# Point mutations in a nanobody against a YtkA-like domain

The nanobody covered a patch of β-strands and adjoining loops on a YtkA-like domain-containing protein from Gemmatimonadota. This surface mixed acidic and basic side chains with glycine-rich stretches of backbone. All structures and binding outcomes here were predicted computationally, and none was measured in an assay.

Target sequence: MNLRGTAFAIVAAILVGACTESNKGTDVRHWTDDLAVRISVDPMPPRAQEQIVYKVIVTDKKSNQPIDTGEGRIFATSHDGASASDGLAKGKEVGTYYARLSFITSGDWAIALQFRRDTSNRRTALQRMDWIQSVAAPTPGN

Starting nanobody: QVQLVESGGGLVQVGGSLRLSCVVSGSIFSDAWVGWYRQAPGKRREMVADISSTGITYYAGSVKGRFTISRDNAKKTSYLQMNNVKPEDTGVYYCRLFWEGDYWGQGTQVTVSS

A model of the two together, with the target as the first chain:
Amino acid sequence: MNLRGTAFAIVAAILVGACTESNKGTDVRHWTDDLAVRISVDPMPPRAQEQIVYKVIVTDKKSNQPIDTGEGRIFATSHDGASASDGLAKGKEVGTYYARLSFITSGDWAIALQFRRDTSNRRTALQRMDWIQSVAAPTPGN
Amino acid sequence: QVQLVESGGGLVQVGGSLRLSCVVSGSIFSDAWVGWYRQAPGKRREMVADISSTGITYYAGSVKGRFTISRDNAKKTSYLQMNNVKPEDTGVYYCRLFWEGDYWGQGTQVTVSS
């Protein structure tokens, strides 16, 4: 019975899991029935008590064409109940949106993005995408 | 060049009403969000209300039901109607216009007296 092979596989899986947790929320991709959404943050790493810019790129999942007729909002909630939110502001690049958040505390924050692809048609569904954002401690001493 | 001019601040009694206005010069108003923020002494600037280019509104919990944000795209103006004001509503109120860029007015003081 060869226990060393099993132990190495378990250790490798643990190391991969640890690496993925340290990068939570820095480059996120979501797919809905009809949308492909990519979210990135600046600066990297995001730090508490600094302004963080979210760049959100929205395309039609099938055609890969950008969607600039949409409207949305990003929400953030910490485990201790702090919250932040901002509207998605249209950028100059078609299908690109920006939001600006400041996280008061470090740690993991639950992020929700709500997006409606066509604001000219109120029957268009409001879609929700969720992920975790890891937020680093504030820069020491300013 | 984008400029935001707030007006309508001043002294108001507890339980009273006040209407703030933000007039925007420049071409980007119709596609932008408008926000109203406030800052009390010793506190962080906080969101009070936001309104999207299509009229969807969001409010801080502390003002929901008392304050109403609106916009008039033809006049490039946003309004904040403040009803049933409380001492904790005292602060400098800032208009924010955000599109790809982020633009702020100089602020207008609101003081709630008992």

Residues are numbered sequentially along each chain, not by an antibody scheme. Each variant carried one mutation in the parent sequence, meaning the best design up to that point.

## 1. Valine in place of Glu100

With valine in place of Glu100 in CDR3, the binder was predicted to hold the target far more loosely than the parent did. The glutamate had packed against target Gly91, Lys92 and Tyr98 and hydrogen-bonded to the backbone of Lys92, while its own backbone bonded to target Lys90 and Arg100. Valine is short, branched and nonpolar, and probably could not maintain this network. The variant had no reliable pose and was dropped.

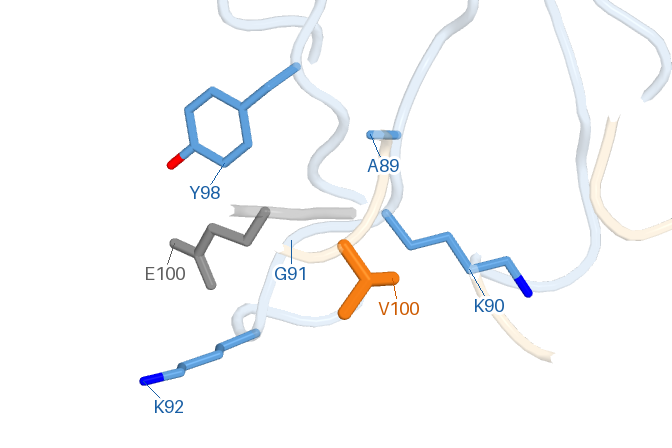
Valine in place of Glu100, laid onto the parent's pose near target Lys90, Gly91, Lys92 and Tyr98, with the old side chain in gray, the new one in orange and target residues in blue. Throughout, dashed lines are the polar contacts of just the one model drawn; the text goes by what most predictions agree on, which may be fewer bonds.

## 2. Serine in place of Asp102

Serine in place of Asp102 greatly destabilized the modelled complex. This CDR3 aspartate had rested against target Arg100, and without it the binder could not be placed with confidence. Losing a negative charge beside the arginine was a plausible cause. Asp102 was retained.

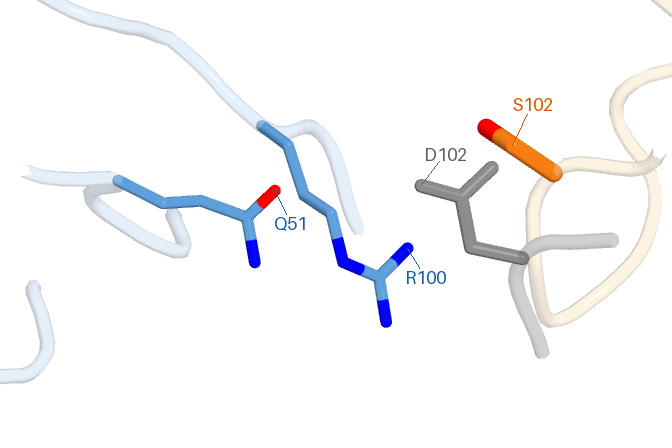
Serine in place of Asp102, with target Gln51 and Arg100.

## 3. Glutamate in place of Asp50

When glutamate was introduced in place of Asp50 in CDR2, predicted binding was severely weakened. The aspartate had formed a salt bridge with target Arg73 while lying close to the like-charged target Asp86. The mutation preserved the charge but left the pose uncertain, suggesting that an extra methylene misplaced the carboxylate between these neighbors. The parent was kept.

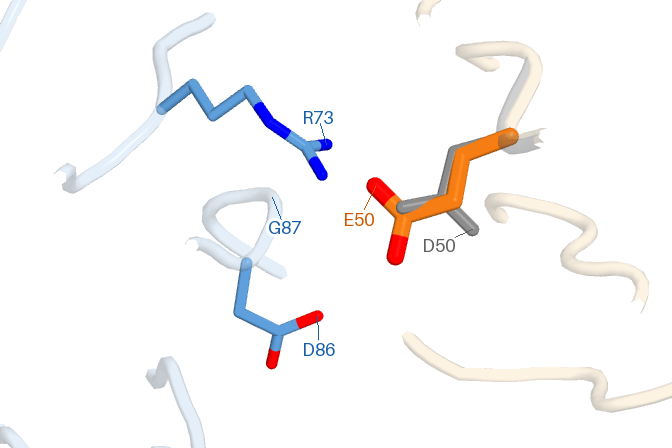
Glutamate in place of Asp50, laid onto the parent's pose, with target Arg73, Asp86 and Gly87.

## 4. Asparagine in place of Thr54

Asparagine in place of Thr54 brought a large loss in predicted affinity. The CDR2 threonine had hydrogen-bonded to target Glu71. An amide can also donate a hydrogen bond, but its reach and geometry differ from those of a hydroxyl, which may explain why no dependable pose emerged. Threonine stayed.

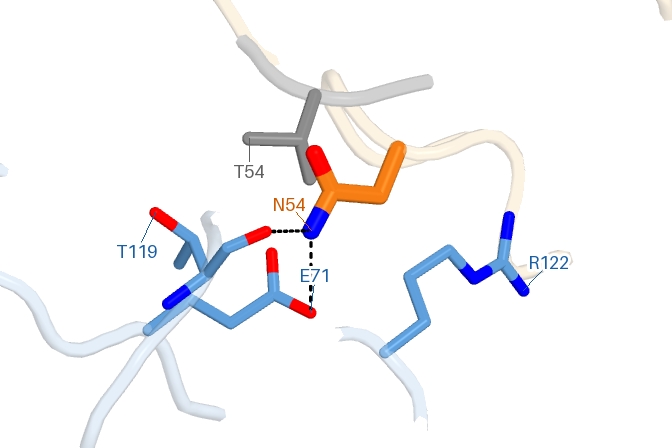
Asparagine in place of Thr54, with target Glu71, Thr119 and Arg122.

## 5. Leucine in place of Ile56

With leucine in place of Ile56, the binder was expected to grip the target more tightly than the parent did. Isoleucine at this CDR2 position had only grazed target Glu71 and Arg122, whereas leucine packed against Glu71. Moving the branch point away from the backbone apparently let the side chain settle against the glutamate. This variant became the parent.

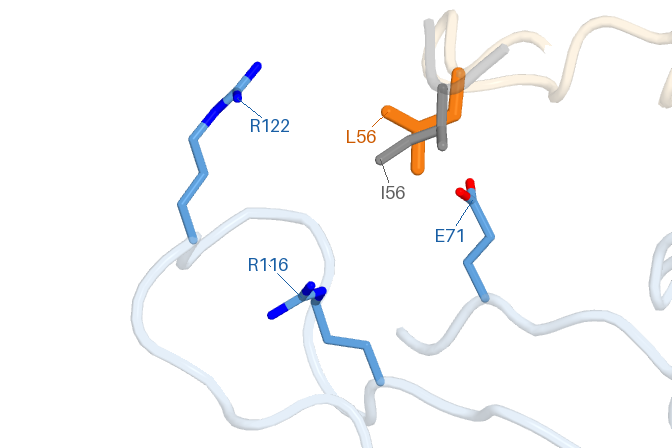
Leucine in place of Ile56, with target Glu71, Arg116 and Arg122.

## 6. Tyrosine in place of Ser53

Tyrosine in place of Ser53 stabilized the predicted complex. The CDR2 serine had made no consistent contact with the target. Tyrosine hydrogen-bonded to the backbone of target Gly70 and packed against target Glu71 and Lys90, and the binder's Thr54 also gained packing on Glu71. The longer side chain may have helped by reaching surface that serine left uncovered, though reach need not be the only way to suit this position. The mutation was carried forward.

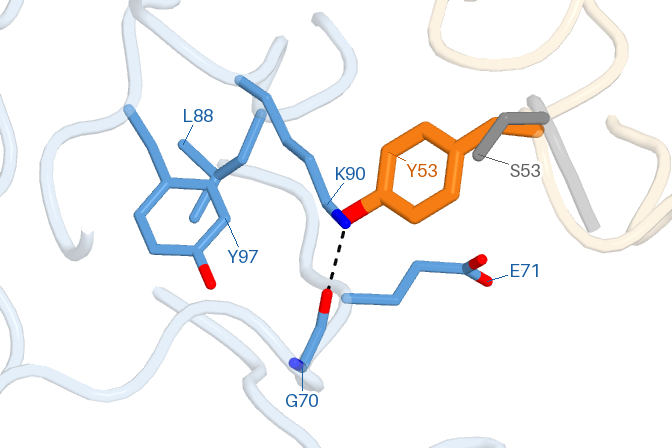
Tyrosine in place of Ser53, with target Gly70, Glu71, Leu88, Lys90 and Tyr97.

## 7. Lysine in place of Ser52

Introducing lysine in place of Ser52 sharply weakened computed binding. The CDR2 serine had hydrogen-bonded to target Glu71. Although lysine complements a glutamate in charge, the variant did not settle into a credible pose. The site probably required a small, neutral hydrogen-bond donor, and serine was retained.

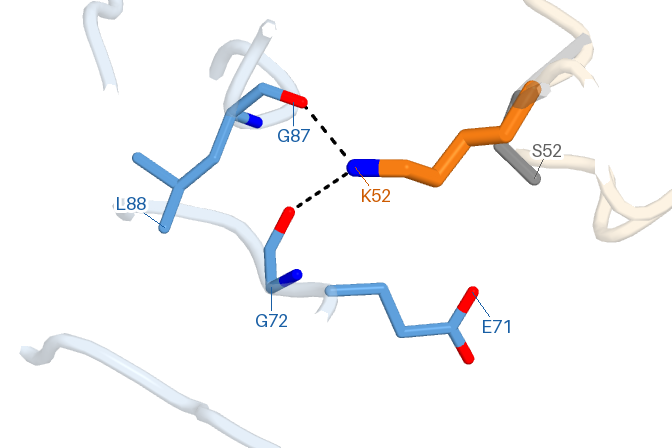
Lysine in place of Ser52, with target Glu71, Gly72, Gly87 and Leu88.

## 8. Serine in place of Trp99

With serine in place of Trp99, the binder showed a gain in predicted affinity over the parent. The CDR3 tryptophan had packed against target Lys92, while serine only brushed target Ala89, Lys90 and Arg100. These contacts did not explain the gain, although removing a bulky ring may have eased the fit of the loop. The variant became the new parent.

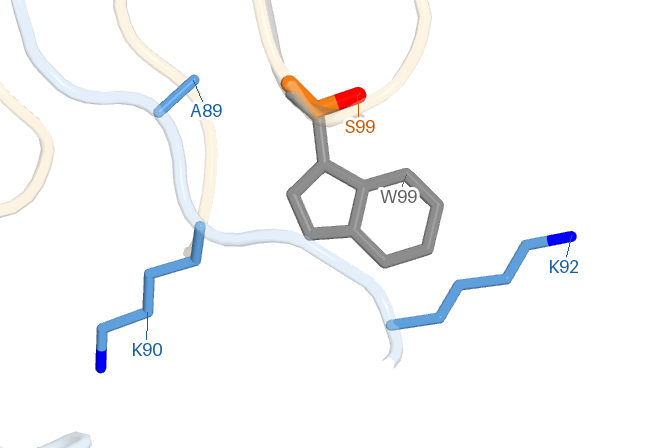
Serine in place of Trp99, with target Ala89, Lys90 and Lys92.

## 9. Methionine in place of Trp33

With methionine in place of Trp33 in CDR1, the modelled hold on the target was much looser than the parent's. Both residues packed against target Gly87, Leu88 and Ala89, but only tryptophan hydrogen-bonded to the Leu88 backbone. The binder's Tyr53 and Thr54 also lost their packing on target Glu71, and its Glu100 lost the backbone bond to target Lys90. The rigid indole, with its NH donor, therefore seemed to help position the other loops. Trp33 was kept.

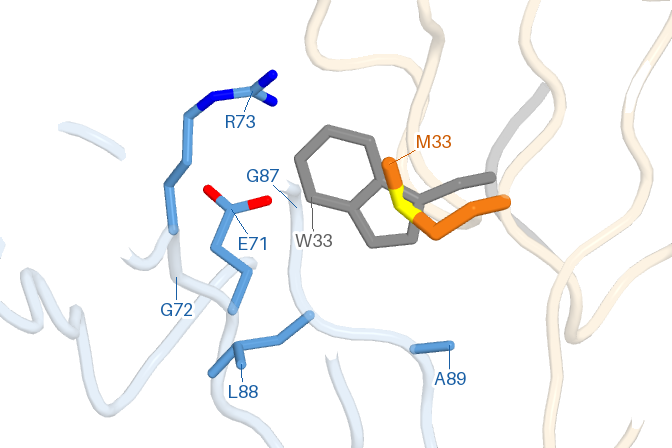
Methionine in place of Trp33, with target Glu71, Arg73, Gly87, Leu88 and Ala89.

## 10. Tyrosine in place of Arg96

Tyrosine in place of Arg96 strongly destabilized the computed complex. This CDR3 arginine had formed a salt bridge with target Asp86, despite lying near the positive target Arg100. A neutral aromatic ring could not replace the ion pair, which likely accounted for the lack of a trustworthy pose. The variant was discarded.

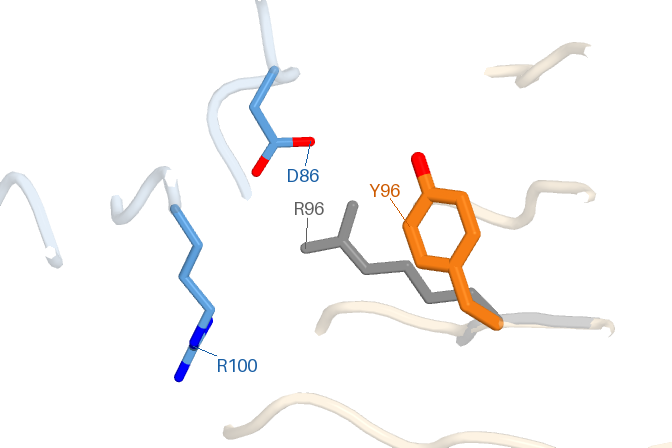
Tyrosine in place of Arg96, laid onto the parent's pose, with target Asp86 and Arg100.

## 11. Aspartate in place of Ser52

When aspartate was introduced in place of Ser52, predicted binding was greatly weakened. The hydrogen bond to target Glu71 gave way to a close approach of like charges, and the binder's Thr54 lost its packing on that residue. A new backbone hydrogen bond from binder Ser99 to target Arg100 did not compensate. Repulsion probably contributed, but since lysine had also fared badly, the small neutral hydroxyl itself appeared to matter. Ser52 stayed.

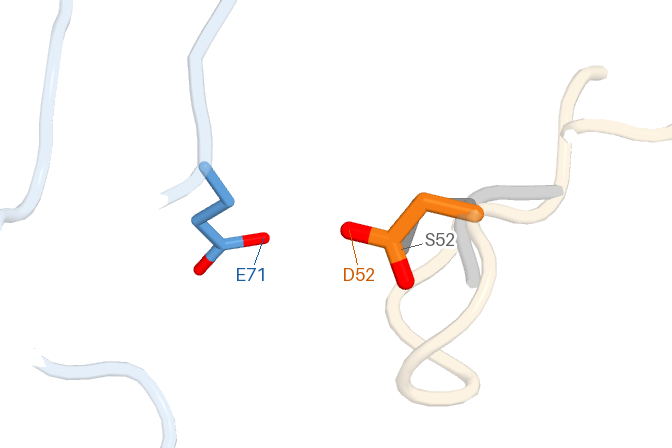
Aspartate in place of Ser52, with target Glu71.

## 12. Phenylalanine in place of Tyr58

Phenylalanine in place of Tyr58 gave roughly the same predicted affinity as the parent. Both rings packed against target Arg73 from CDR2, as aromatic faces often do with arginine. The ring thus seemed to supply the contact, with little help from the hydroxyl. The parent was left unchanged.

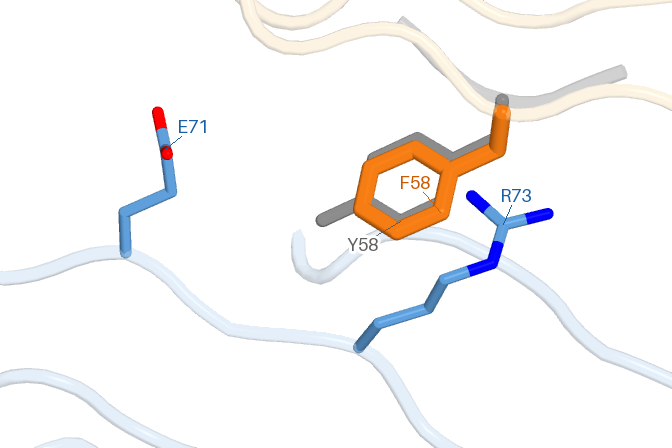
Phenylalanine in place of Tyr58, with target Glu71 and Arg73.

## 13. Tyrosine in place of Leu56

With tyrosine in place of Leu56, the binder was predicted to hold the target about as tightly as the parent did. Leucine had packed against target Glu71, whereas tyrosine packed against target Arg116 and hydrogen-bonded to it. Elsewhere in the binder, Ser52 gained packing on Glu71 and Thr54 lost it. The gains and losses appeared to balance, and leucine was retained.

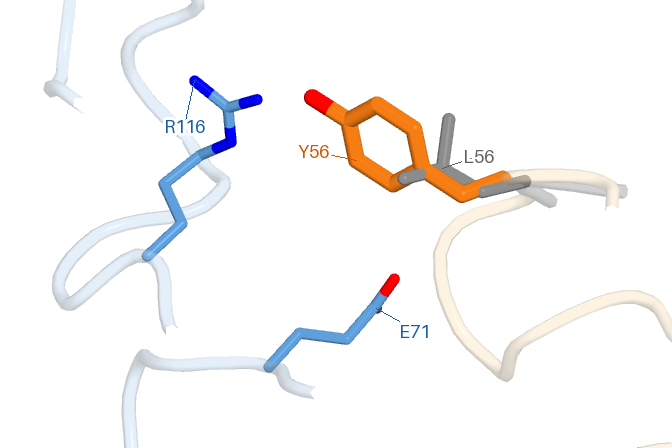
Tyrosine in place of Leu56, with target Glu71 and Arg116.

## 14. Histidine in place of Glu100

Histidine in place of Glu100 left the modelled complex far less stable. It made no lasting contact with the target, so the glutamate's packing and its hydrogen bonds to target Lys90, Lys92 and Arg100 disappeared. The binder's Trp33 also lost its packing on target Ala89. Polarity alone was evidently no substitute for a flexible, acidic side chain, and the variant was dropped.

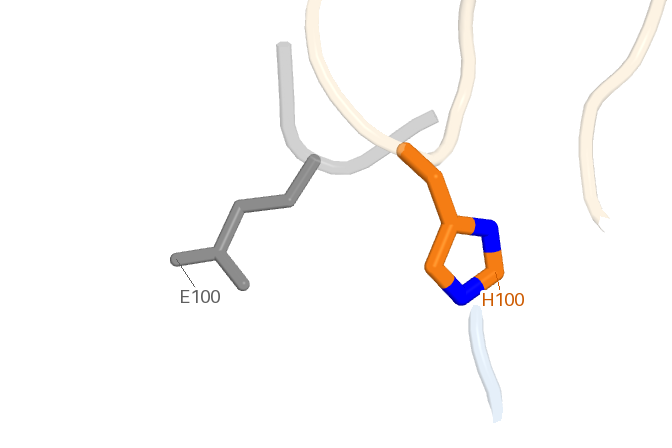
Histidine in place of Glu100, with the parent binder laid onto the variant's pose.

## 15. Threonine in place of Tyr53

Introducing threonine in place of Tyr53 weakened predicted binding. Threonine merely skimmed target Glu71, giving up the tyrosine's hydrogen bond to target Gly70 and its packing on Glu71 and Lys90. The binder's Thr54 lost its packing on Glu71, and its Glu100 lost both the backbone bond to target Lys90 and the packing on target Lys92. Like serine, this short hydroxyl side chain seemed to suit the loop less well than tyrosine, which was kept.

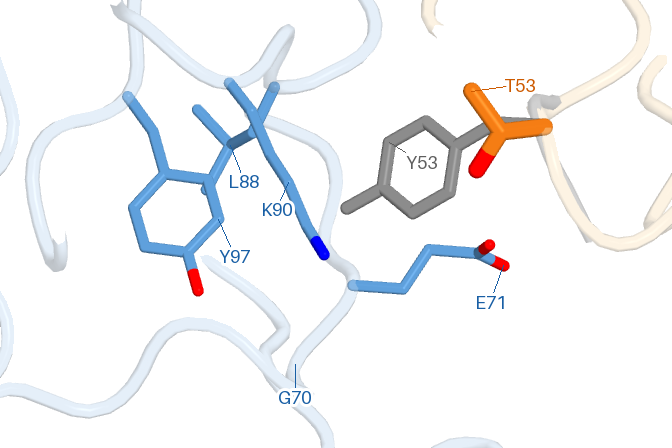
Threonine in place of Tyr53, with target Gly70, Glu71, Leu88, Lys90 and Tyr97.

## 16. Tryptophan in place of Arg96

With tryptophan in place of Arg96, the binder showed a large loss in computed affinity. The charge that had paired with target Asp86 was again removed, and again no convincing pose was found. The results with both aromatic residues pointed to a need for the salt bridge, although ring bulk could also have contributed. Arginine was retained.

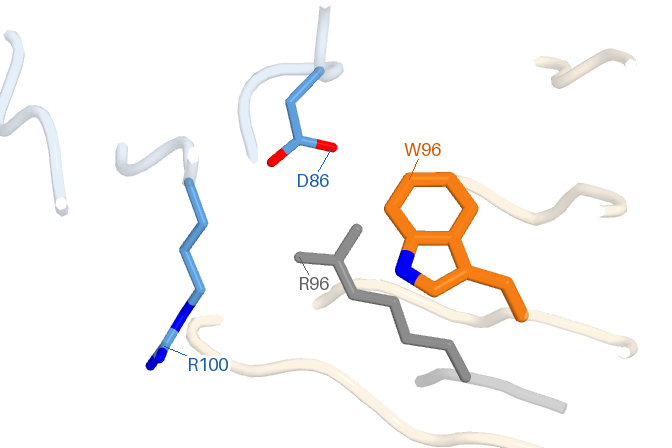
Tryptophan in place of Arg96, with target Asp86 and Arg100.

## 17. Glycine in place of Tyr53

With glycine in place of Tyr53, the expected hold on the target was about as tight as the parent's. The tyrosine's contacts with target Gly70, Glu71 and Lys90 shrank to a faint touch on Glu71. The binder's Trp33 also lost packing on target Leu88 and Ala89, and its Glu100 lost the backbone bond to Lys90. The contacts did not account for this parity. Glycine may have allowed a loop conformation less accessible to serine or threonine, offsetting the missing ring. Tyr53 remained.

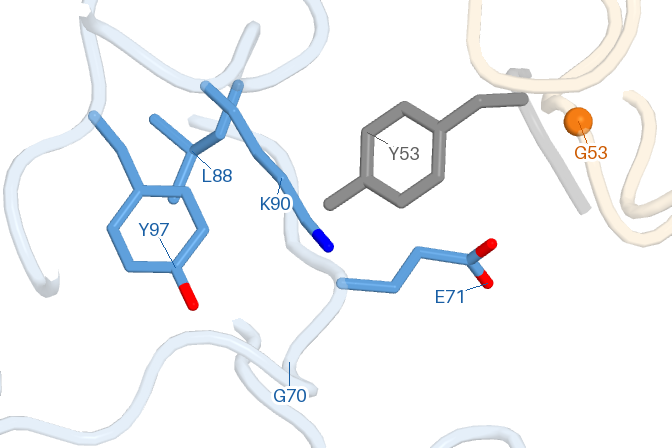
Glycine in place of Tyr53, with target Gly70, Glu71, Leu88, Lys90 and Tyr97.

## 18. Isoleucine in place of Glu100

Isoleucine in place of Glu100 greatly destabilized the predicted complex. It still packed against target Lys92 but lost the glutamate's hydrogen bonds and its packing on target Gly91 and Tyr98. In the binder, Ser52 gained packing on target Glu71 and Trp33 lost it on target Ala89. Like valine and histidine, isoleucine lacked the carboxylate that probably secured CDR3 against this stretch of the target. The parent was kept.

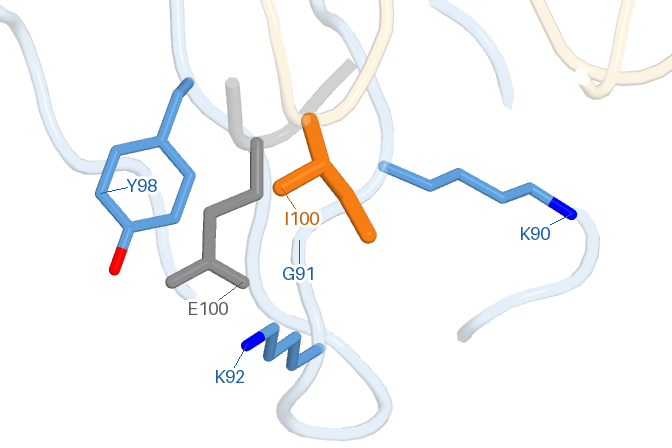
Isoleucine in place of Glu100, with target Lys90, Gly91, Lys92 and Tyr98.

## The resulting design

The best design was variant 8, which carried tyrosine in place of Ser53, leucine in place of Ile56 and serine in place of Trp99. It was predicted to bind far better than the starting nanobody, and its interface was modelled with confidence.

Final nanobody: QVQLVESGGGLVQVGGSLRLSCVVSGSIFSDAWVGWYRQAPGKRREMVADISYTGLTYYAGSVKGRFTISRDNAKKTSYLQMNNVKPEDTGVYYCRLFSEGDYWGQGTQVTVSS

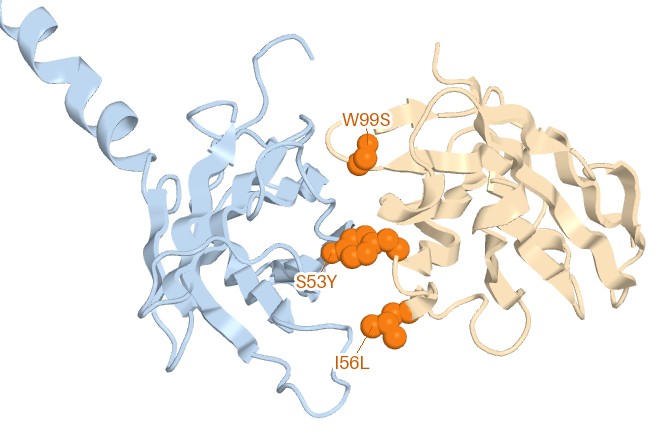
The final complex, with the target in pale blue, the binder in pale orange and the side chains that differ from the start as orange spheres.

## What the predictions favored on this target

The predictions favored precisely placed charges: binder Asp50 against target Arg73, binder Arg96 against target Asp86, and binder Asp102 against target Arg100, a pair that formed a salt bridge in the final design. They also favored engaging the target's backbone, with binder Trp33 bonding to Leu88 and binder Glu100 to Lys90 and Lys92. Around target Glu71, the preferred binder residues were small hydroxyl donors at positions 52 and 54.

Other binder positions offered more latitude. Tyrosine or glycine suited position 53 better than a short hydroxyl side chain, leucine or tyrosine served at 56, either tyrosine or phenylalanine could cover target Arg73 from 58, and serine was preferred to tryptophan at 99.

The predictions argued against a charge at binder position 52, an amide at 54, a longer acid at 50, and neutral replacements at 96, 100 or 102. They also disfavored trading the indole at 33 for a side chain that packed on the same residues without bonding to the target's backbone.